Antibody variants against a bacterial MoaD/ThiS family protein

The antibody Fv studied here covers a patch of a bacterial MoaD/ThiS family protein built around a helix bearing acidic side chains and glutamines. A short strand lies to one side, and a loop presenting lysine and prolines lies to the other.

Target sequence: MKVEVSLYGSLARYLPEGTQGRTVVLDCPDGATVEQVIDQLGIPKPYPTMLLVNGIHADPDTPLNEGDPLALFPPLAGGYNGVPMPKTADCDE

Starting antibody: VH: QVQLVQSGAEVKKPGASVKVSCKAFGYTNPFYAIHWVRQAPGQGLEWVGWININNGIRRYAQKFQGRVTMTRDTSISTAYMELSRLRSDDTAVYYCARWDFSTGIGALDYWGQGTMVTVSS VL: DIQMTQSPSSVSASVGDRVTIACQASQSISIYLNWYQQRPGKAPQLLIYKASNLFSGVPSRFSGSGSGTDFTLTINSLQPEDFATYYCQQLYLYQPTFGGGTKLEIK

Here is the predicted structure of the unmutated complex.
Amino acid sequence: MKVEVSLYGSLARYLPEGTQGRTVVLDCPDGATVEQVIDQLGIPKPYPTMLLVNGIHADPDTPLNEGDPLALFPPLAGGYNGVPMPKTADCDE
Amino acid sequence: QVQLVQSGAEVKKPGASVKVSCKAFGYTNPFYAIHWVRQAPGQGLEWVGWININNGIRRYAQKFQGRVTMTRDTSISTAYMELSRLRSDDTAVYYCARWDFSTGIGALDYWGQGTMVTVSS
Amino acid sequence: DIQMTQSPSSVSASVGDRVTIACQASQSISIYLNWYQQRPGKAPQLLIYKASNLFSGVPSRFSGSGSGTDFTLTINSLQPEDFATYYCQQLYLYQPTFGGGTKLEIK
Repeated sequence: MKVEVSLYGSLARYLPEGTQGRTVVLDCPDGATVEQVIDQLGIPKPYPTMLLVNGIHADPDTPLNEGDPLALFPPLAGGYNGVPMPKTADCDE
Repeated sequence: QVQLVQSGAEVKKPGASVKVSCKAFGYTNPFYAIHWVRQAPGQGLEWVGWININNGIRRYAQKFQGRVTMTRDTSISTAYMELSRLRSDDTAVYYCARWDFSTGIGALDYWGQGTMVTVSS
Repeated sequence: DIQMTQSPSSVSASVGDRVTIACQASQSISIYLNWYQQRPGKAPQLLIYKASNLFSGVPSRFSGSGSGTDFTLTINSLQPEDFATYYCQQLYLYQPTFGGGTKLEIK
């Protein structure tokens, strides 16, 4: 199963060496959850608090399907009441 | 049956390098990482780092950053850990252990037999 | 850095006893704590993952509990083969750390 993973903000440090931009296509086990994909990238807990599958908020235990886009955002600094960051290119820090 | 088999014991002088191998048998799924954990004589366990076998992503403990390199050769199902600029306090048994990303266990479920590395002048 | 403190450092017990080993994290690690058994001269073996789940093939006399900072491993009805050192491990931060170990000696 292939999943397209986009890492925003400080999470970009976890992209594989040589990655162009913020997006990587990962080979994953069929039926892998968001948590299992995060673990493959070596991203530590606590998990990113904003997880988008097909642009919709998901939980770490959400199963993924072939070709699903997964977007991961770092926790908002100083606030748990902040507006979620958009999935577009304005989240570079 | 999953099995991890490591290379044999090594004796090194200070300033040298050592490269330990870890070959996986009975595992056809590429979705795992190999962690390296060492144990000095009479001491506890210390994490060195890990490498994702499928994609080559690697992470090292801060203590070993700049001295350790982890690599893999997927054609022979083998991971490697190379430690450079050895000193006497690097004397330890070095274990490889598997983290299977497909299970959700989130732990080191199978361990190699260990490789004794002795650093003495 | 998360420090893992195990207690006791060693314990002597008889076959059939209940033994409890404690592990404390320096900050919350949620449920991301594992337990390993290491017999003398052998590699560690996984016993318990995510605080309370028995790994495949582990006898039901082993159990784990806890969340946050305080965790326990319990062995009900101690058997001779349980002579070993037990390690807890956090896998919450990307740099895992182990407890110092608890050596279990059978009287």

Nothing was measured in a laboratory; all structures and effects on binding are computed predictions. The prefixes H: and L: mark the antibody's heavy and light chains, unprefixed residues belong to the target, and numbering runs sequentially along each chain. Each variant is built on and compared with the current lead, the best design so far.

Variant 1. Problem: H:N54, in CDR-H2, only grazes D27. Is H:N54→D likely to harm binding? Solution: No, it is predicted to be neutral, and the starting design remains the lead. The antibody adopts a different pose, where the aspartate forms a salt bridge with R22 and rests against Y8, hydrogen-bonding to it. These contacts bring no evident net gain.

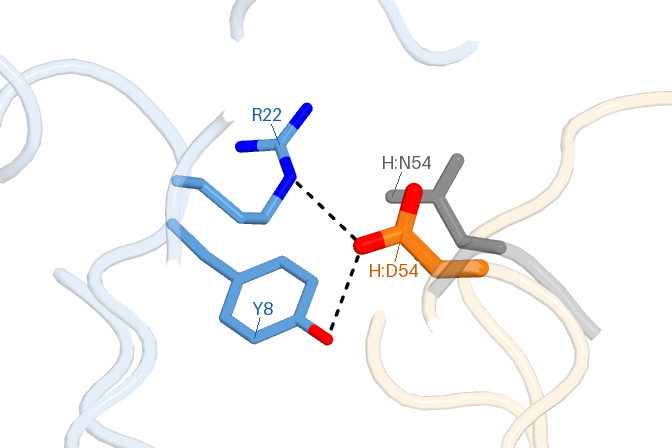
H:N54→D near Y8 and R22, with the old binder overlaid on the new pose, the old side chain gray, the new one orange and target residues blue. Only one of the repeated predictions is pictured each time, with dashes for its possible hydrogen bonds; the text follows the consensus of the predictions, so the two can differ.

Variant 2. Problem: L:Y32, in CDR-L1, lies against K45. Say whether L:Y32→F raises predicted binding. Solution: It doesn't; modelled binding is flat, and the swap is dropped. Phenylalanine also meets K45, which suggests that the ring supplies this contact and the hydroxyl adds little.

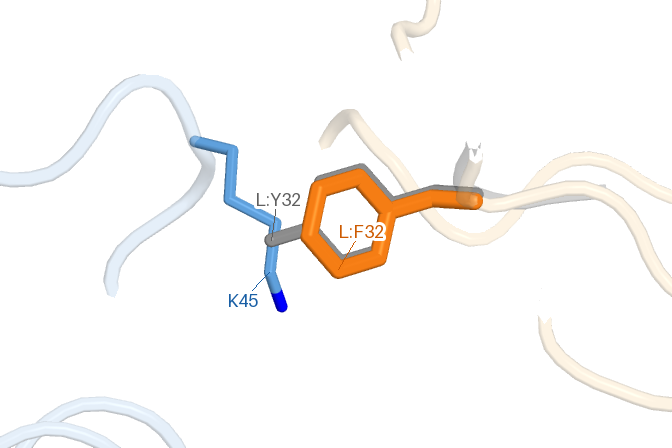
L:Y32→F beside K45, with the old binder overlaid on the new pose.

Variant 3. Problem: H:G106, in CDR-H3, makes no consistent contact with the target. Does H:G106→K give better predicted affinity than the current lead has? Solution: Yes, computed affinity is better, and this becomes the lead. The lysine forms a salt bridge with D39. As the pose shifts, H:R59 settles against Y14 and L:K50 loses its salt bridge with E35. Placing a positive charge beside the acidic helix probably explains the gain.

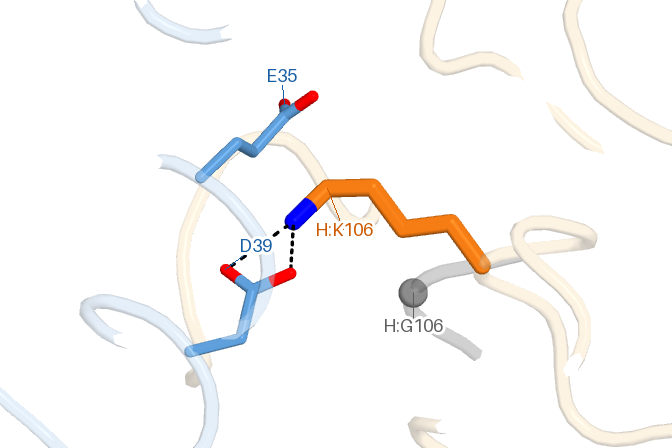
H:G106→K with target residues E35 and D39.

Variant 4. Problem: H:F31, in CDR-H1, covers D27, C28 and P29 at the end of the strand. Would H:F31→I strengthen the modelled grip? Solution: No, the predicted grip weakens, so phenylalanine stays. Isoleucine touches the same residues, but the pose shifts, H:N54 loses a hydrogen bond to the D27 backbone, and H:R59 leaves Y14. A flat ring may seat better here than a branched chain.

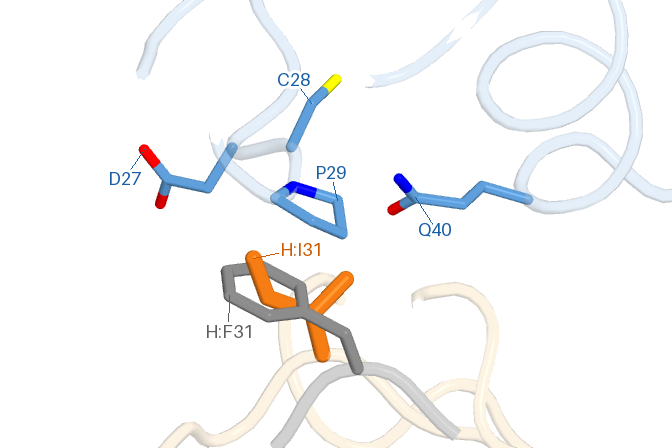
H:F31→I with D27, C28, P29 and Q40.

Variant 5. Problem: In CDR-H3, H:W99 leans on D39 and H:G104 just brushes Q36. Are H:W99→Y and H:G104→N together likely to harm binding? Solution: No, they are predicted to help, and both carry forward. Tyrosine stays against D39 and adds a hydrogen bond to it, while asparagine hydrogen-bonds to Q36. H:R59 loses its contacts with Y14 and the G42 backbone, and H:F101 loses a backbone hydrogen bond to Q36. The new bonds to the polar helix plausibly outweigh these losses, though neither swap can be credited alone.

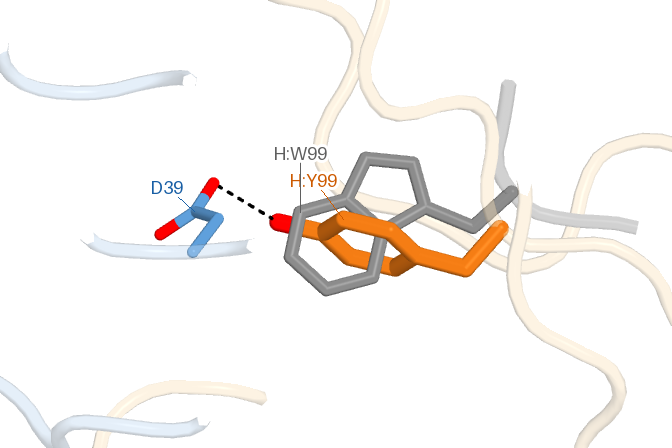
H:W99→Y beside target residue D39.

Variant 6. Problem: L:Y32 still rests on K45 in the target's loop. Say whether L:Y32→W raises predicted binding. Solution: It does in the model, and tryptophan joins the lead. It keeps the K45 contact and also reaches Y47. The larger ring system probably covers loop surface that tyrosine and phenylalanine leave open.

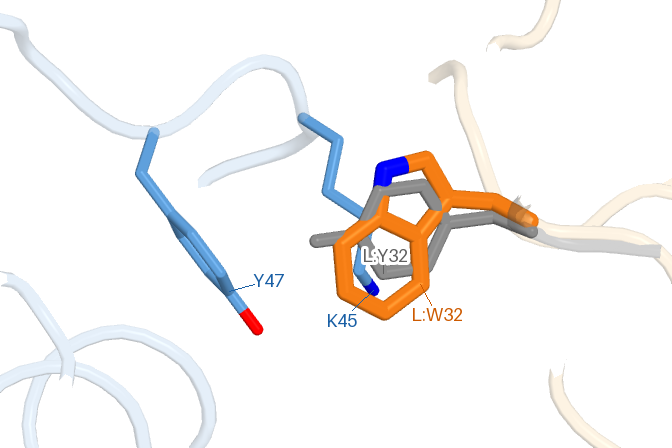
L:Y32→W near K45 and Y47, with the old binder overlaid on the new pose.

Variant 7. Problem: H:F31 covers D27, C28 and P29, while H:Y99 touches and hydrogen-bonds to D39. Do H:F31→V and H:Y99→K give better predicted affinity than the current lead has? Solution: No, computed affinity is far poorer, and neither is kept. No reliable pose emerges, so new contacts cannot be described. Removing both aromatic rings may deprive the interface of support, but each swap's share is unknown.

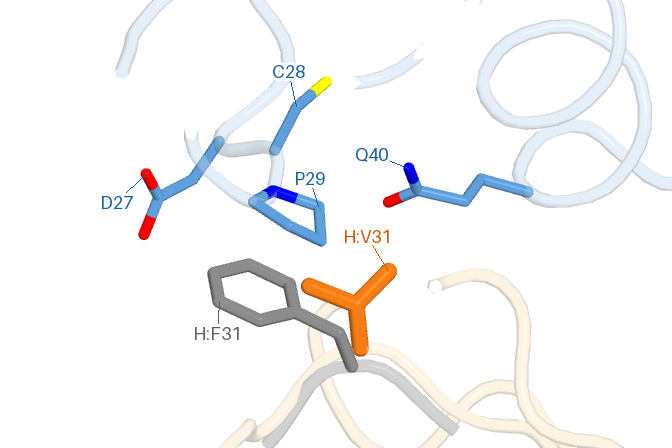
H:F31→V near D27, C28, P29 and Q40, with the variant overlaid on the earlier design's pose.

Variant 8. Problem: L:Y92, in CDR-L3, lies over K45 and P46, and its backbone hydrogen-bonds to that of K45. Would L:Y92→I strengthen the modelled grip? Solution: No, it weakens the predicted grip, and tyrosine stays. In a shifted pose, isoleucine preserves the K45 interactions but misses P46. Aromatic rings often stack well on proline, so that loss is a likely cause.

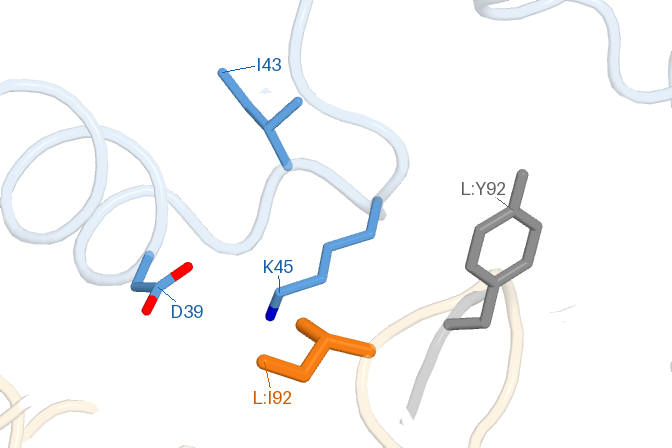
L:Y92→I near D39, I43 and K45, with the old binder overlaid on the new pose.

Variant 9. Problem: L:Y94, in CDR-L3, touches V83 in the current lead. Is L:Y94→I likely to harm binding? Solution: No, the expected effect is neutral, and the lead is unchanged. Isoleucine sits against Y14 instead, apparently trading one nonpolar contact for another of similar worth.

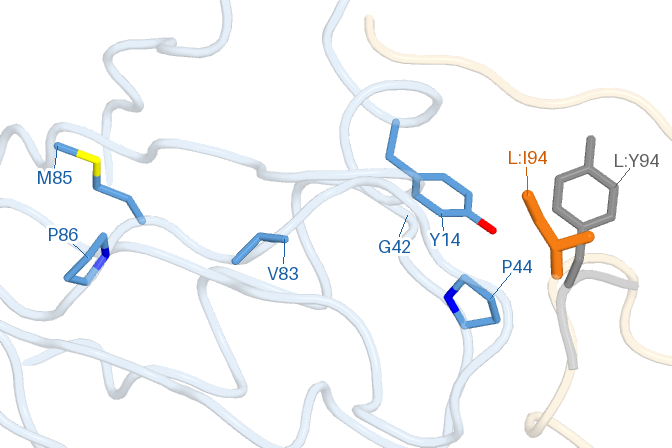
L:Y94→I with Y14, G42, P44 and V83.

Variant 10. Problem: H:R58, in CDR-H2, has no lasting target contact, while H:K106 lies along E35 and forms salt bridges with E35 and D39. Say whether H:R58→K with H:K106→S raises predicted binding. Solution: It doesn't; the pair lowers modelled binding and is set aside. H:K58 likewise has no regular partner, and H:S106 only skims D39 and K45. The lost salt bridges are the likelier cause, although this variant does not separate the swaps.

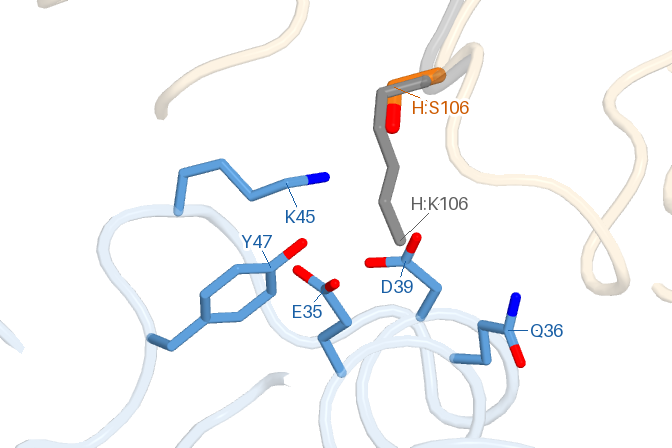
H:K106→S with E35, Q36, D39, K45 and Y47.

Variant 11. Problem: H:Y99 rests against D39 and hydrogen-bonds to it. Does H:Y99→H give better predicted affinity than the current lead has? Solution: No, computed affinity is much poorer, so tyrosine remains. Histidine holds no stable contact with the target. It is probably too short to reach D39 as tyrosine and tryptophan do.

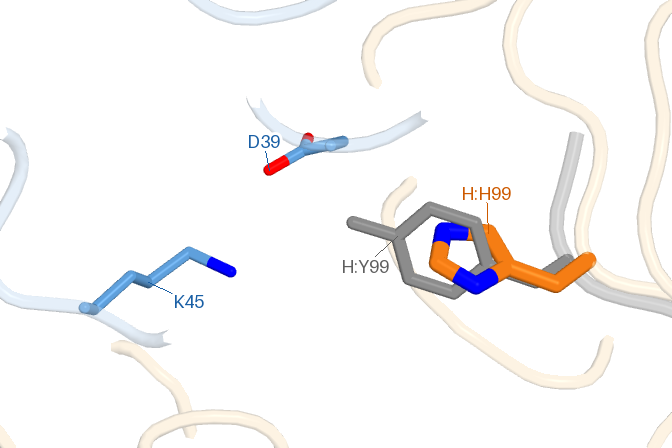
H:Y99→H with D39 and K45.

Variant 12. Problem: H:I57, in CDR-H2, nestles against P16 and L41, and L:Y94 touches V83. Would H:I57→Y with L:Y94→M strengthen the modelled grip? Solution: No, the predicted grip weakens greatly, and both are dropped. H:Y57 keeps the old partners and adds L26, L:M94 meets G42, and H:R59 loses its hydrogen bond to the L41 backbone. The bulkier tyrosine may disturb CDR-H2, but the contacts do not clearly explain so large a fall or show which swap causes it.

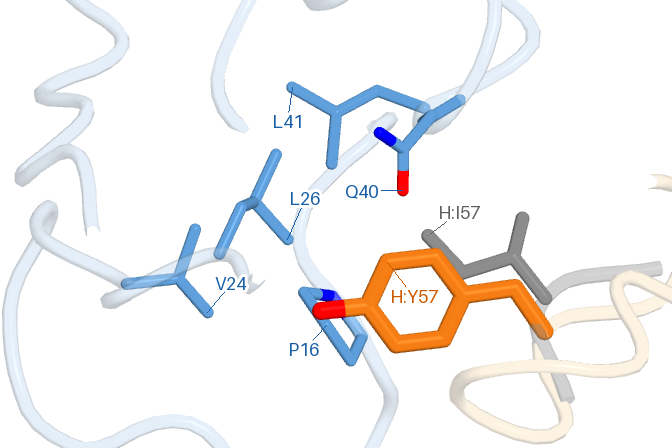
H:I57→Y with P16, V24, L26, Q40 and L41.

Variant 13. Problem: H:F101, in CDR-H3, presses against D39 and Q40 on the helix. Is H:F101→M likely to harm binding? Solution: Yes, it is predicted to be very harmful, and phenylalanine stays. Methionine touches the same residues. H:N52 gains a hydrogen bond to Q40, and H:K106 settles against D39 but loses its salt bridge with E35. A rigid ring may brace CDR-H3 better than a flexible chain, though these modest contact changes hardly account for the size of the effect.

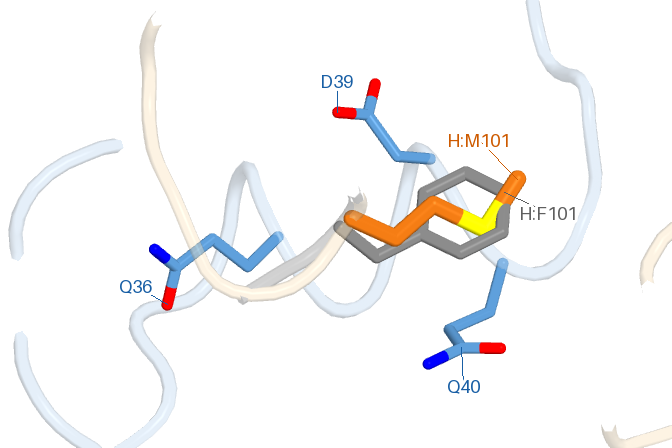
H:F101→M with Q36, D39 and Q40.

Variant 14. Problem: H:F31 lies across D27, C28 and P29, and L:Y94 contacts V83. Say whether H:F31→N with L:Y94→R raises predicted binding. Solution: It doesn't; modelled binding falls sharply, and the lead stands. The antibody cannot be placed with confidence. The result fits a preference for a ring at H:31, but the arginine could also contribute.

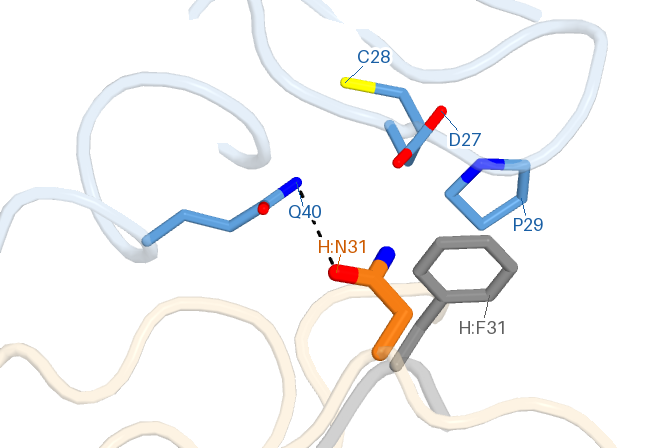
H:F31→N with D27, C28, P29 and Q40.

Variant 15. Problem: H:Y99 offers its ring and a hydrogen bond to D39. Does H:Y99→E give better predicted affinity than the current lead has? Solution: No, expected affinity is far poorer, and the swap is discarded. Glutamate finds no lasting partner, L:W32 loses Y47, and H:K106 ends up near the similarly charged K45, although H:R59 gains a hydrogen bond to the Y14 backbone. Losing the ring and facing D39 with another negative charge probably both hurt.

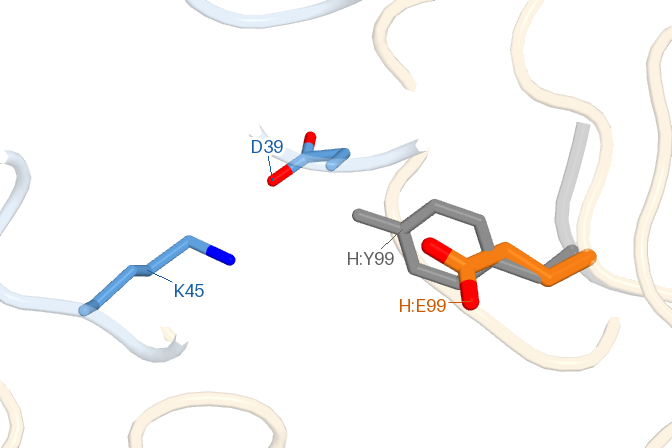
H:Y99→E with D39 and K45.

Variant 16. Problem: L:Y94 still leans on V83. Would L:Y94→E strengthen the modelled grip? Solution: Yes, it strengthens predicted binding, and this variant becomes the lead. Glutamate forms a salt bridge with R13, hydrogen-bonds to Y14, and lies against Y14 and P44. Isoleucine also reaches Y14 without any gain, so the charge pairing and hydrogen bond probably make the difference.

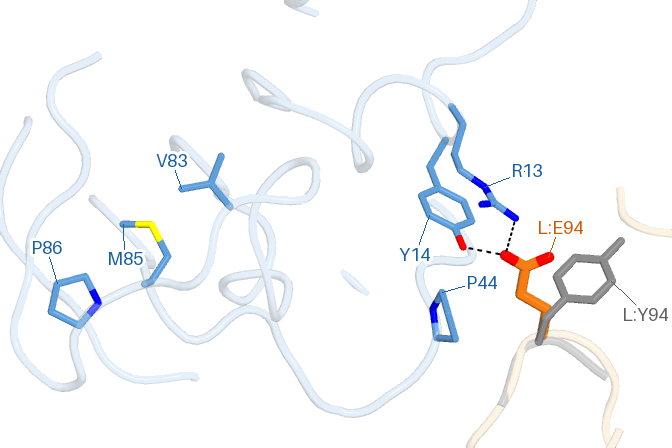
L:Y94→E with R13, Y14, P44 and V83.

Variant 17. Problem: H:K106 runs along E35, forms salt bridges with E35 and D39, and now hydrogen-bonds to Y47. Is H:K106→R likely to harm binding? Solution: Yes, it is predicted to be harmful, so lysine is retained. Arginine keeps the salt bridges, but rests on Q36 and D39 and gives up the bond to Y47. Lysine's compact tip seems to fit this site better than arginine's broad one.

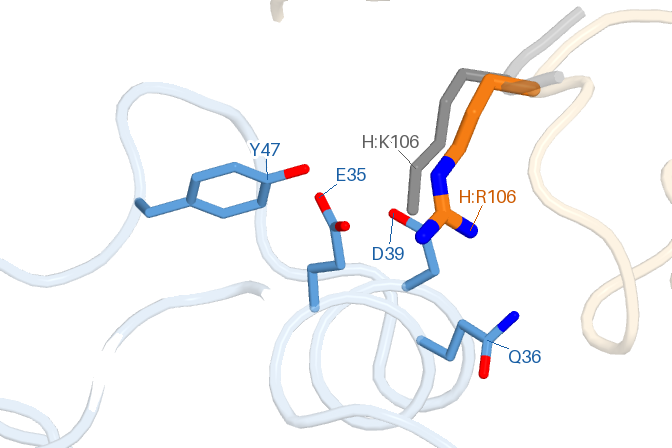
H:K106→R with E35, Q36, D39 and Y47.

Variant 18. Problem: In the current lead, H:N54 hydrogen-bonds to the D27 backbone. Say whether H:N54→D raises predicted binding in this setting. Solution: It doesn't; computed binding drops steeply, and asparagine stays. No trustworthy pose is found. Aspartate lacks asparagine's hydrogen-bond donor and may be repelled by D27. The same swap is neutral in variant 1, perhaps because that design has no such bond to lose and can adopt another pose.

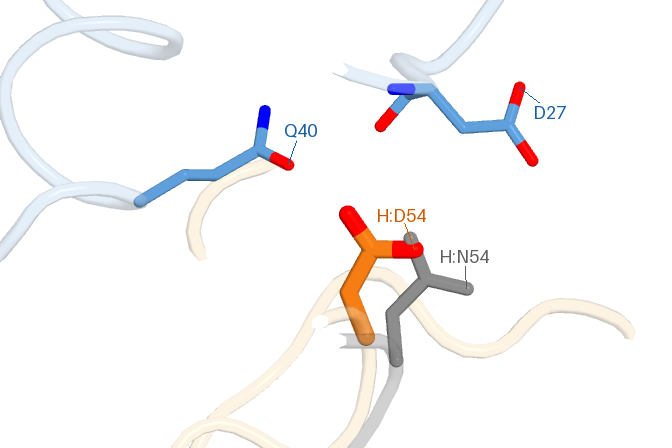
H:N54→D near D27 and Q40, with the variant overlaid on the earlier design's pose.

The best design overall is variant 16, carrying H:W99→Y, H:G104→N, H:G106→K, L:Y32→W and L:Y94→E. It is predicted to bind far better than the start, and its interface is modelled with confidence.

Final sequence: VH: QVQLVQSGAEVKKPGASVKVSCKAFGYTNPFYAIHWVRQAPGQGLEWVGWININNGIRRYAQKFQGRVTMTRDTSISTAYMELSRLRSDDTAVYYCARYDFSTNIKALDYWGQGTMVTVSS VL: DIQMTQSPSSVSASVGDRVTIACQASQSISIWLNWYQQRPGKAPQLLIYKASNLFSGVPSRFSGSGSGTDFTLTINSLQPEDFATYYCQQLYLEQPTFGGGTKLEIK

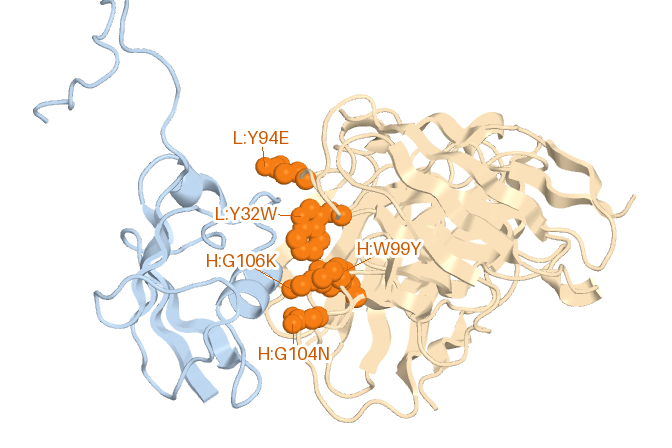
The whole final complex, with the target pale blue, the antibody pale orange and side chains that differ from the start as orange spheres.

Against the target's acidic helix, the predictions favor lysine at H:106 to engage E35, D39 and Y47, tyrosine at H:99 to reach D39, and phenylalanine at H:101 over D39 and Q40. Asparagine at H:104 accompanies them, though its own contribution is untested. Toward the strand, they favor phenylalanine at H:31 and neutral asparagine at H:54 beside D27. In the light chain, they favor tryptophan at L:32 and tyrosine at L:92 to cover the loop from K45 to Y47, and glutamate at L:94 to meet R13 and Y14.

The predictions argue against acidic side chains facing D27 or D39, and against smaller or nonaromatic replacements for the rings at H:31, H:99, H:101 and L:92. Extra bulk at H:57 is suspect, though it is tested only alongside another swap. Even arginine for lysine at H:106 lowers modelled binding, so this surface appears to call for matching shape as well as charge.